Side-chain swaps in a nanobody against a Vibrio peptidase domain protein

The target was a Peptidase S24/S26A/S26B/S26C domain-containing protein from Vibrio.

Target sequence: MNDLEAFAKITNTDLLWIITGQNYTQANWLTPNQSIEICRDNSMTPTFTELTPVIIETIKTEQPIHNGVYCIGVTQGIAFRRLQWDEERQGFWLRCDNLHFEPQFSQAPNVIGKVVGAVMPVL

Starting nanobody, numbered sequentially along the chain: QVQLVESGGGLVQAGGSLRLSCGASGTILTFDAMGWYRQASGKQRELVASINSLGRTNYADSVKGRFTISRDNAKNTVYLQMNSLKPEDTAVYYCKAEDFSGYEIYEYWGQGTQVTVSS

In silico complex, binder last:
Amino acid sequence: MNDLEAFAKITNTDLLWIITGQNYTQANWLTPNQSIEICRDNSMTPTFTELTPVIIETIKTEQPIHNGVYCIGVTQGIAFRRLQWDEERQGFWLRCDNLHFEPQFSQAPNVIGKVVGAVMPVL
Amino acid sequence: QVQLVESGGGLVQAGGSLRLSCGASGTILTFDAMGWYRQASGKQRELVASINSLGRTNYADSVKGRFTISRDNAKNTVYLQMNSLKPEDTAVYYCKAEDFSGYEIYEYWGQGTQVTVSS
């Protein structure tokens, strides 16, 4: 069980290894709270593009959520959204940086982690 | 067809307690968020408490320390424990659930349950 969970983490960084030429053991610049998720659509363009490895820092339930970009849980996986607190409505606007997407409002989004960086290929 | 059904409302004296329950039918999905809203006669519907599937909660200032929201993800059920009730808590209480498909948030509402707090 735990070994399979460790392998799942390793596979989550396979694209980082392909892009950077560094194996998983060389990714020691990640803190224990950090992981990598792949952005799989263009919803956050131009901030980061489709297939961008995104570095997230896990948010614990007791930690406050400030305005910023977050990885959130959705029905069939994850999404990246810019969260903005609405004091009047007591919830969050979920915005895509790609303005072709309409903002959404949720009283309690499933925030997994805060985006703290992205790995962008330079050609 | 997703349906949310509230129960546990009623008449209670000030200082008393009630526990509301809201169960879902017509789905096997675990909702991303669940919550309670209330609407007093002549007023706008307001959030009372919300909880996501990871256990993060939020409360209206007027109920903090008195009300506790919880959920059972396996049963797709949300609860509201209401303690130290006041006459101003009198309202119809509505259950709300959210599913976030990634691009849209689908909202589901219950029919409401009356809570009346006598002085």

All structures and binding outcomes here were computed by a model, and none was measured in an experiment.

The first candidate combined G35P, R56S and Y103F. Binder G35 grazed target Q107, R56 hydrogen-bonded to the backbone of target K60, T61 and Q63, and Y103 bonded to target D41 while resting against F101. The result was a far looser predicted binder than the starting baseline, and the model could not place it reliably. Serine lacks arginine's reach, phenylalanine lacks tyrosine's hydroxyl, and proline can distort a strand, so any swap could have contributed.

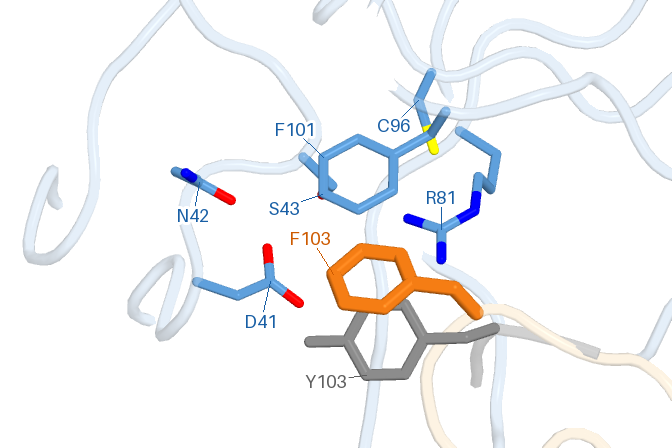
Y103F near target D41, R81 and F101, with the old side chain gray, the new one orange and target residues blue. These views use one predicted model apiece and draw its polar contacts as dashes; the text counts only contacts that most of the models share.

Next came G35L in CDR1 and L54Y in CDR2, where the leucine lay against target N110. This variant's predicted grip was tighter than before. L35 reached target A108, while Y54 spanned N110 and I112, and a few neighboring contacts rearranged. Both larger side chains probably covered surface previously left open. The pair was carried forward as the baseline.

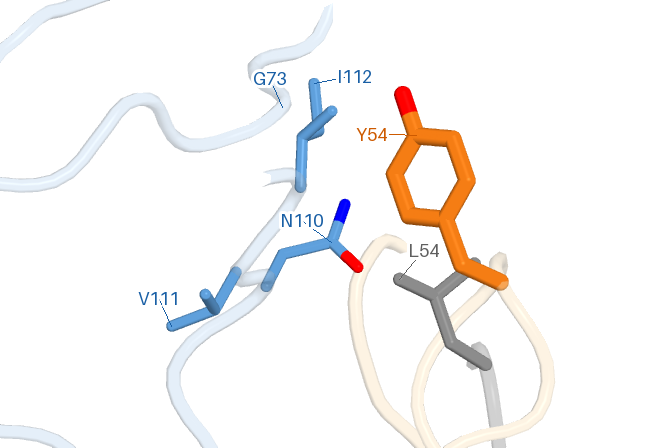
L54Y beside target G73, N110, V111 and I112.

N52S, S101A and I105V followed. Binder N52 hydrogen-bonded to target N110, S101 brushed T75, and I105 met target Q104 through packing and a backbone bond. In predicted binding, the advantage went to the baseline by a wide margin. S52 and V105 still touched their partners but lost both hydrogen bonds, suggesting that the shorter side chains seated these loops less well.

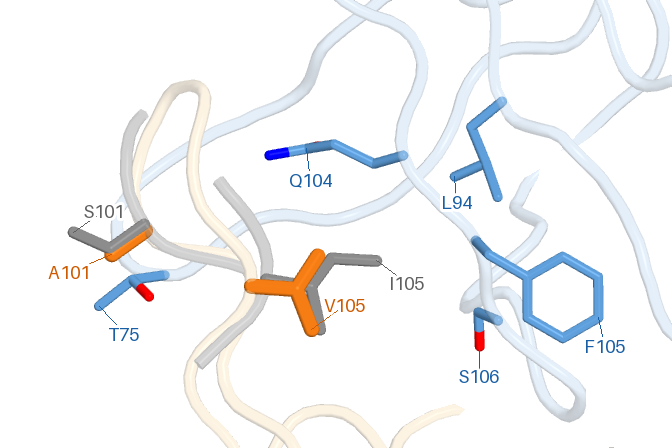
I105V and S101A with target T75, Q104 and S106.

Another candidate carried R56F, E104D and I105L. Binder R56 bonded to the target's K60–Q63 loop, while E104 lightly touched target Q104 and I105 rested on it. The computed call was a large loss, with no dependable binding arrangement. Phenylalanine cannot supply arginine's hydrogen bonds to backbone carbonyls, a plausible cause, though it was not tested alone.

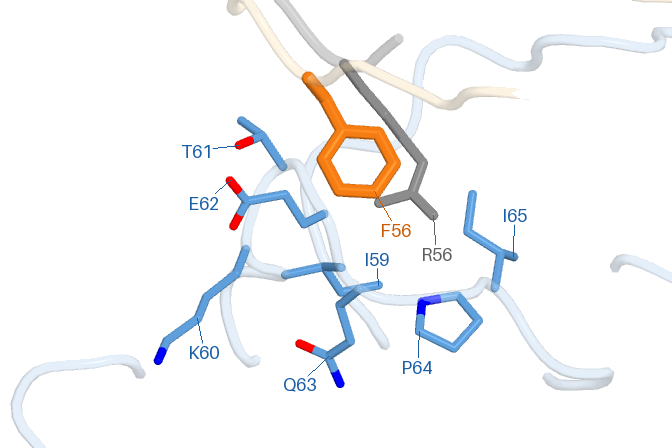
R56F beside target K60, T61, Q63 and I65.

Y54P was then paired with I105L, replacing the ring against target N110 and I112 and the isoleucine against Q104. The modeled complex suggested that these swaps loosened binding. L105 kept the backbone bond and shifted toward target S106. P54 no longer reached I112, and binder N52 and L35 lost their contacts with target N110 and A108. Proline may have both removed surface and reshaped CDR2.

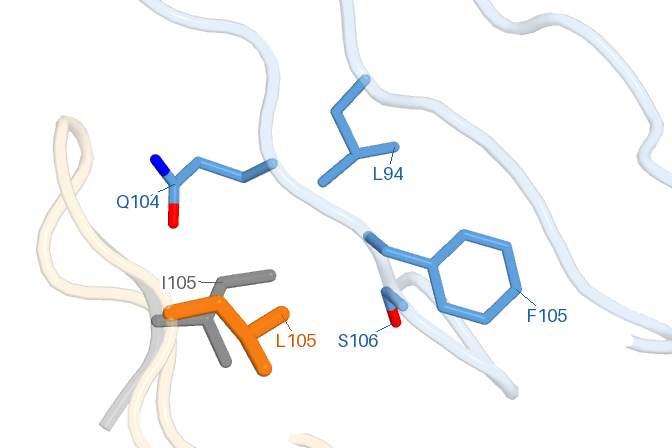
I105L near target L94, Q104, F105 and S106.

S53E, G55S and S101Q came next. Binder S53 bonded to target N110 through both backbone and side chain, whereas G55 and S101 only skimmed target T61 and T75. The candidate was likely on par with the baseline in predicted binding and was not kept. E53 preserved both bonds and Q101 leaned on T75, but binder N52 lost its bond to N110. These positions seemed to tolerate polar replacements, or small effects canceled.

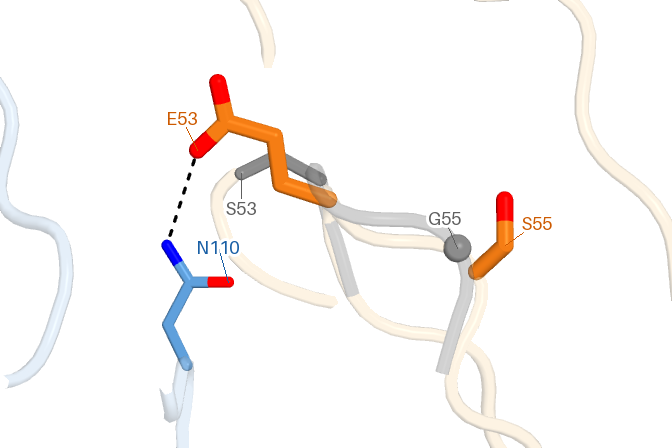
S53E and G55S with target N110.

N52H and S53Y put rings in place of two binder residues that hydrogen-bonded to target N110. The resulting binder was predicted to be much looser than the baseline, and its placement was uncertain. Two adjacent rings may have crowded the space around that asparagine.

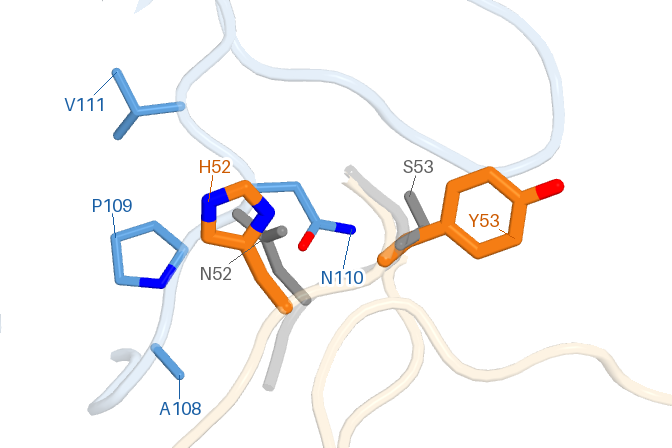
N52H and S53Y near target A108, P109, N110 and V111.

The next set was D32E, S53T and E98R. Binder D32 touched target V74 and, like S53, bonded to N110, while E98 bonded to target S106. The variant's computed grip was far looser than before, with no trustworthy complex to inspect. Arginine would replace a hydrogen-bond acceptor with a long, positive donor, although the two subtler swaps could also have mattered.

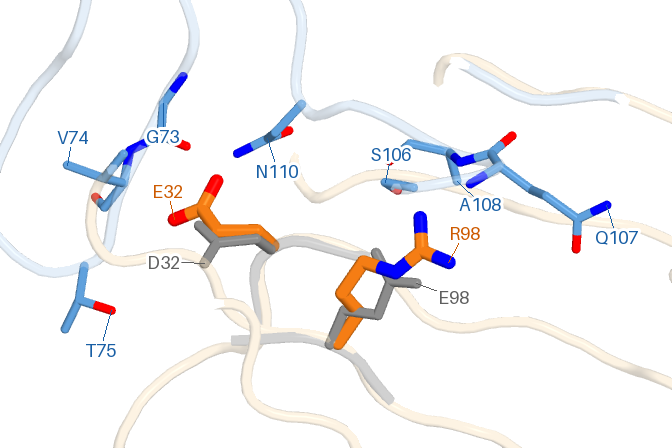
D32E and E98R laid onto the earlier design's pose, near target V74, S106 and N110.

A33L, F100L and I105L introduced three leucines. Binder A33 grazed target A108 and I105 met Q104. F100 sat against target I72, V74 and L94, with its backbone bonded to T75. The predicted advantage lay heavily with the baseline, and the model found no convincing fit. Leucine may have underfilled the ring's hydrophobic patch or overfilled the space at position 33.

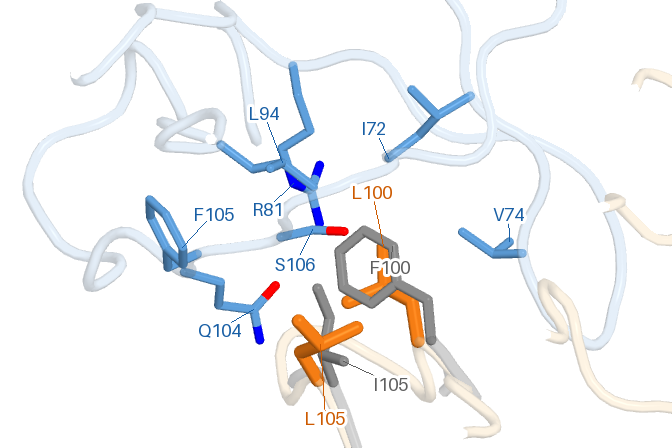
F100L and I105L with target I72, V74, L94 and Q104.

I28T, L35G and Y54A were tried together. Binder I28 had no consistent target partner, L35 touched A108, and Y54 covered N110 and I112. The predicted call was a large loss. T28 and G35 made no lasting contact, and A54 merely brushed target T61 and N110. Stripping away both side chains adopted earlier supported their joint value without separating their contributions.

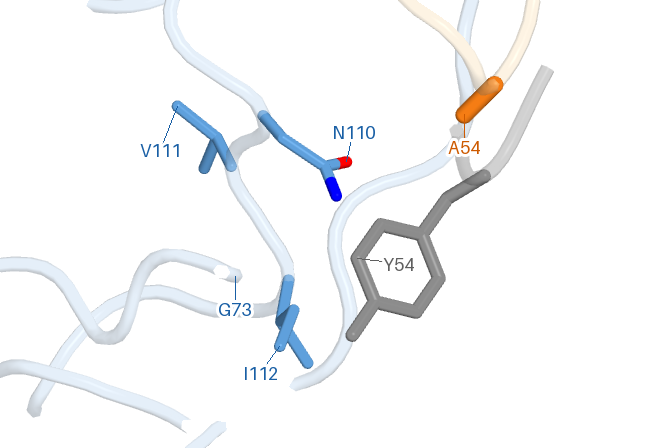
Y54A beside target G73, N110, V111 and I112.

F100Y, E104N and I105T altered CDR3 where it met the target's I72, V74 and L94 patch and Q104. Modeling suggested that binding loosened greatly, and it yielded no reliable orientation. Tyrosine and threonine each added a hydroxyl to a nonpolar position, which can be costly if the group is buried without a partner.

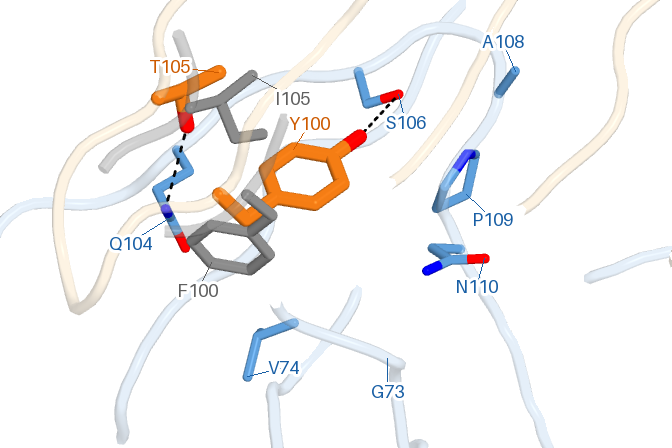
F100Y and I105T with target G73, V74, Q104 and S106.

A33I and E98V replaced the small binder residue near target A108 and the glutamate bonded to S106. This candidate was predicted to be a much poorer binder than the baseline and could not be positioned with confidence. Valine cannot make that side-chain bond, and isoleucine may have been too bulky at position 33.

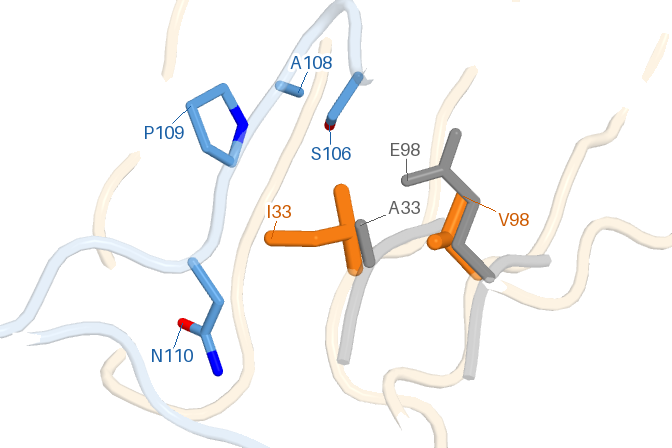
A33I and E98V near target S106, A108, P109 and N110.

D32K, N52I and S101G followed. Binder D32 and N52 both hydrogen-bonded to target N110, D32 also touched V74, and S101 skimmed T75. The resulting nanobody was a tighter predicted binder than the baseline. K32 lay along target G73, V74 and N110, I52 covered A108 and N110, and G101 stayed in light contact. Broader packing may have outweighed the two lost hydrogen bonds, and glycine may have eased the CDR3 turn. All three swaps entered the baseline.

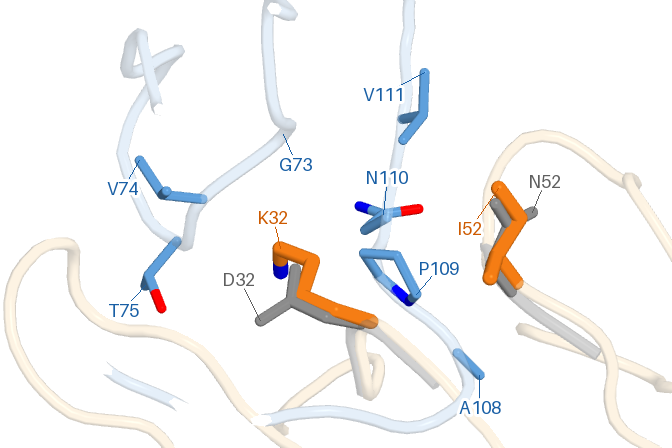
D32K and N52I with target G73, V74, A108 and N110.

S50W and Y54H changed a serine that grazed target A108 and the tyrosine spanning N110 and I112. The variant's modeled grip was looser than before. W50 met target Q107 and A108 and bonded to the Q107 backbone, but H54 retained only I112, and binder K32 lost target G73. The new contacts apparently did not compensate for those lost.

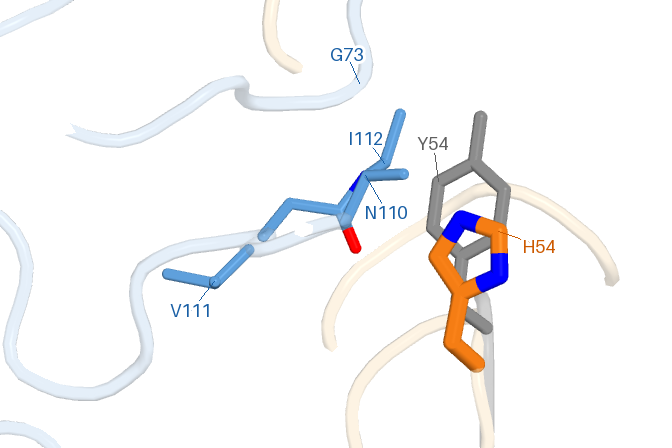
Y54H beside target G73, N110, V111 and I112.

S50A, S53I and T57H were also combined. Binder S50 and T57 lightly touched target A108 and T61, while S53 bonded twice to N110. Predicted binding strongly favored the baseline, and the variant's position was unresolved. Isoleucine could not preserve the side-chain bond that serine and glutamate had made, one possible explanation.

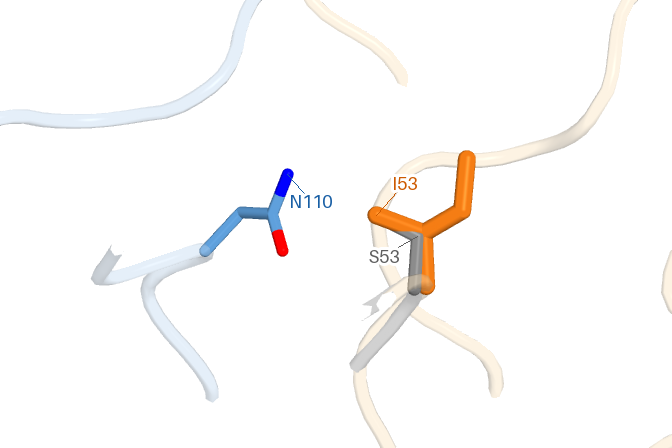
S53I laid onto the earlier design's pose, beside target N110.

The best design overall carried D32K, G35L, N52I, L54Y and S101G. It was predicted to bind far better than the starting nanobody, with moderate confidence in its interface.

Final sequence: QVQLVESGGGLVQAGGSLRLSCGASGTILTFKAMLWYRQASGKQRELVASIISYGRTNYADSVKGRFTISRDNAKNTVYLQMNSLKPEDTAVYYCKAEDFGGYEIYEYWGQGTQVTVSS

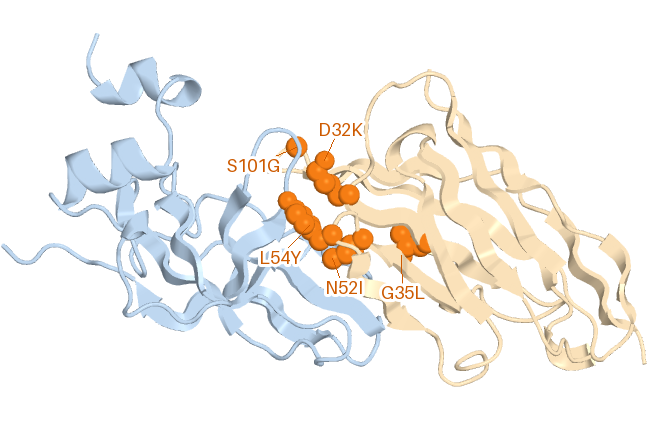
The final complex, with the target pale blue, the binder pale orange and side chains that differ from the start as orange spheres.

For this target, the predictions favored broad packing around A108, N110 and I112, supplied by aliphatic side chains at binder positions 35 and 52, tyrosine at 54 and a long lysine at 32. Binder position 53 suited a hydrogen-bonding partner for target N110, either serine or glutamate. The favored designs also kept phenylalanine at binder 100 against target I72, V74 and L94, arginine at 56 for the K60–Q63 backbone, and isoleucine at 105 against Q104. Binder Y37, E98 and Y103 supplied polar bonds to target Q107, S106 and D41, respectively.

The predictions argued against shrinking binder positions 35 and 54, enlarging 33, placing rings at 52 and 53, putting a branched side chain at 53, or replacing R56, E98, F100 or I105. Because every candidate combined several swaps, these preferences remained inferences rather than isolated effects.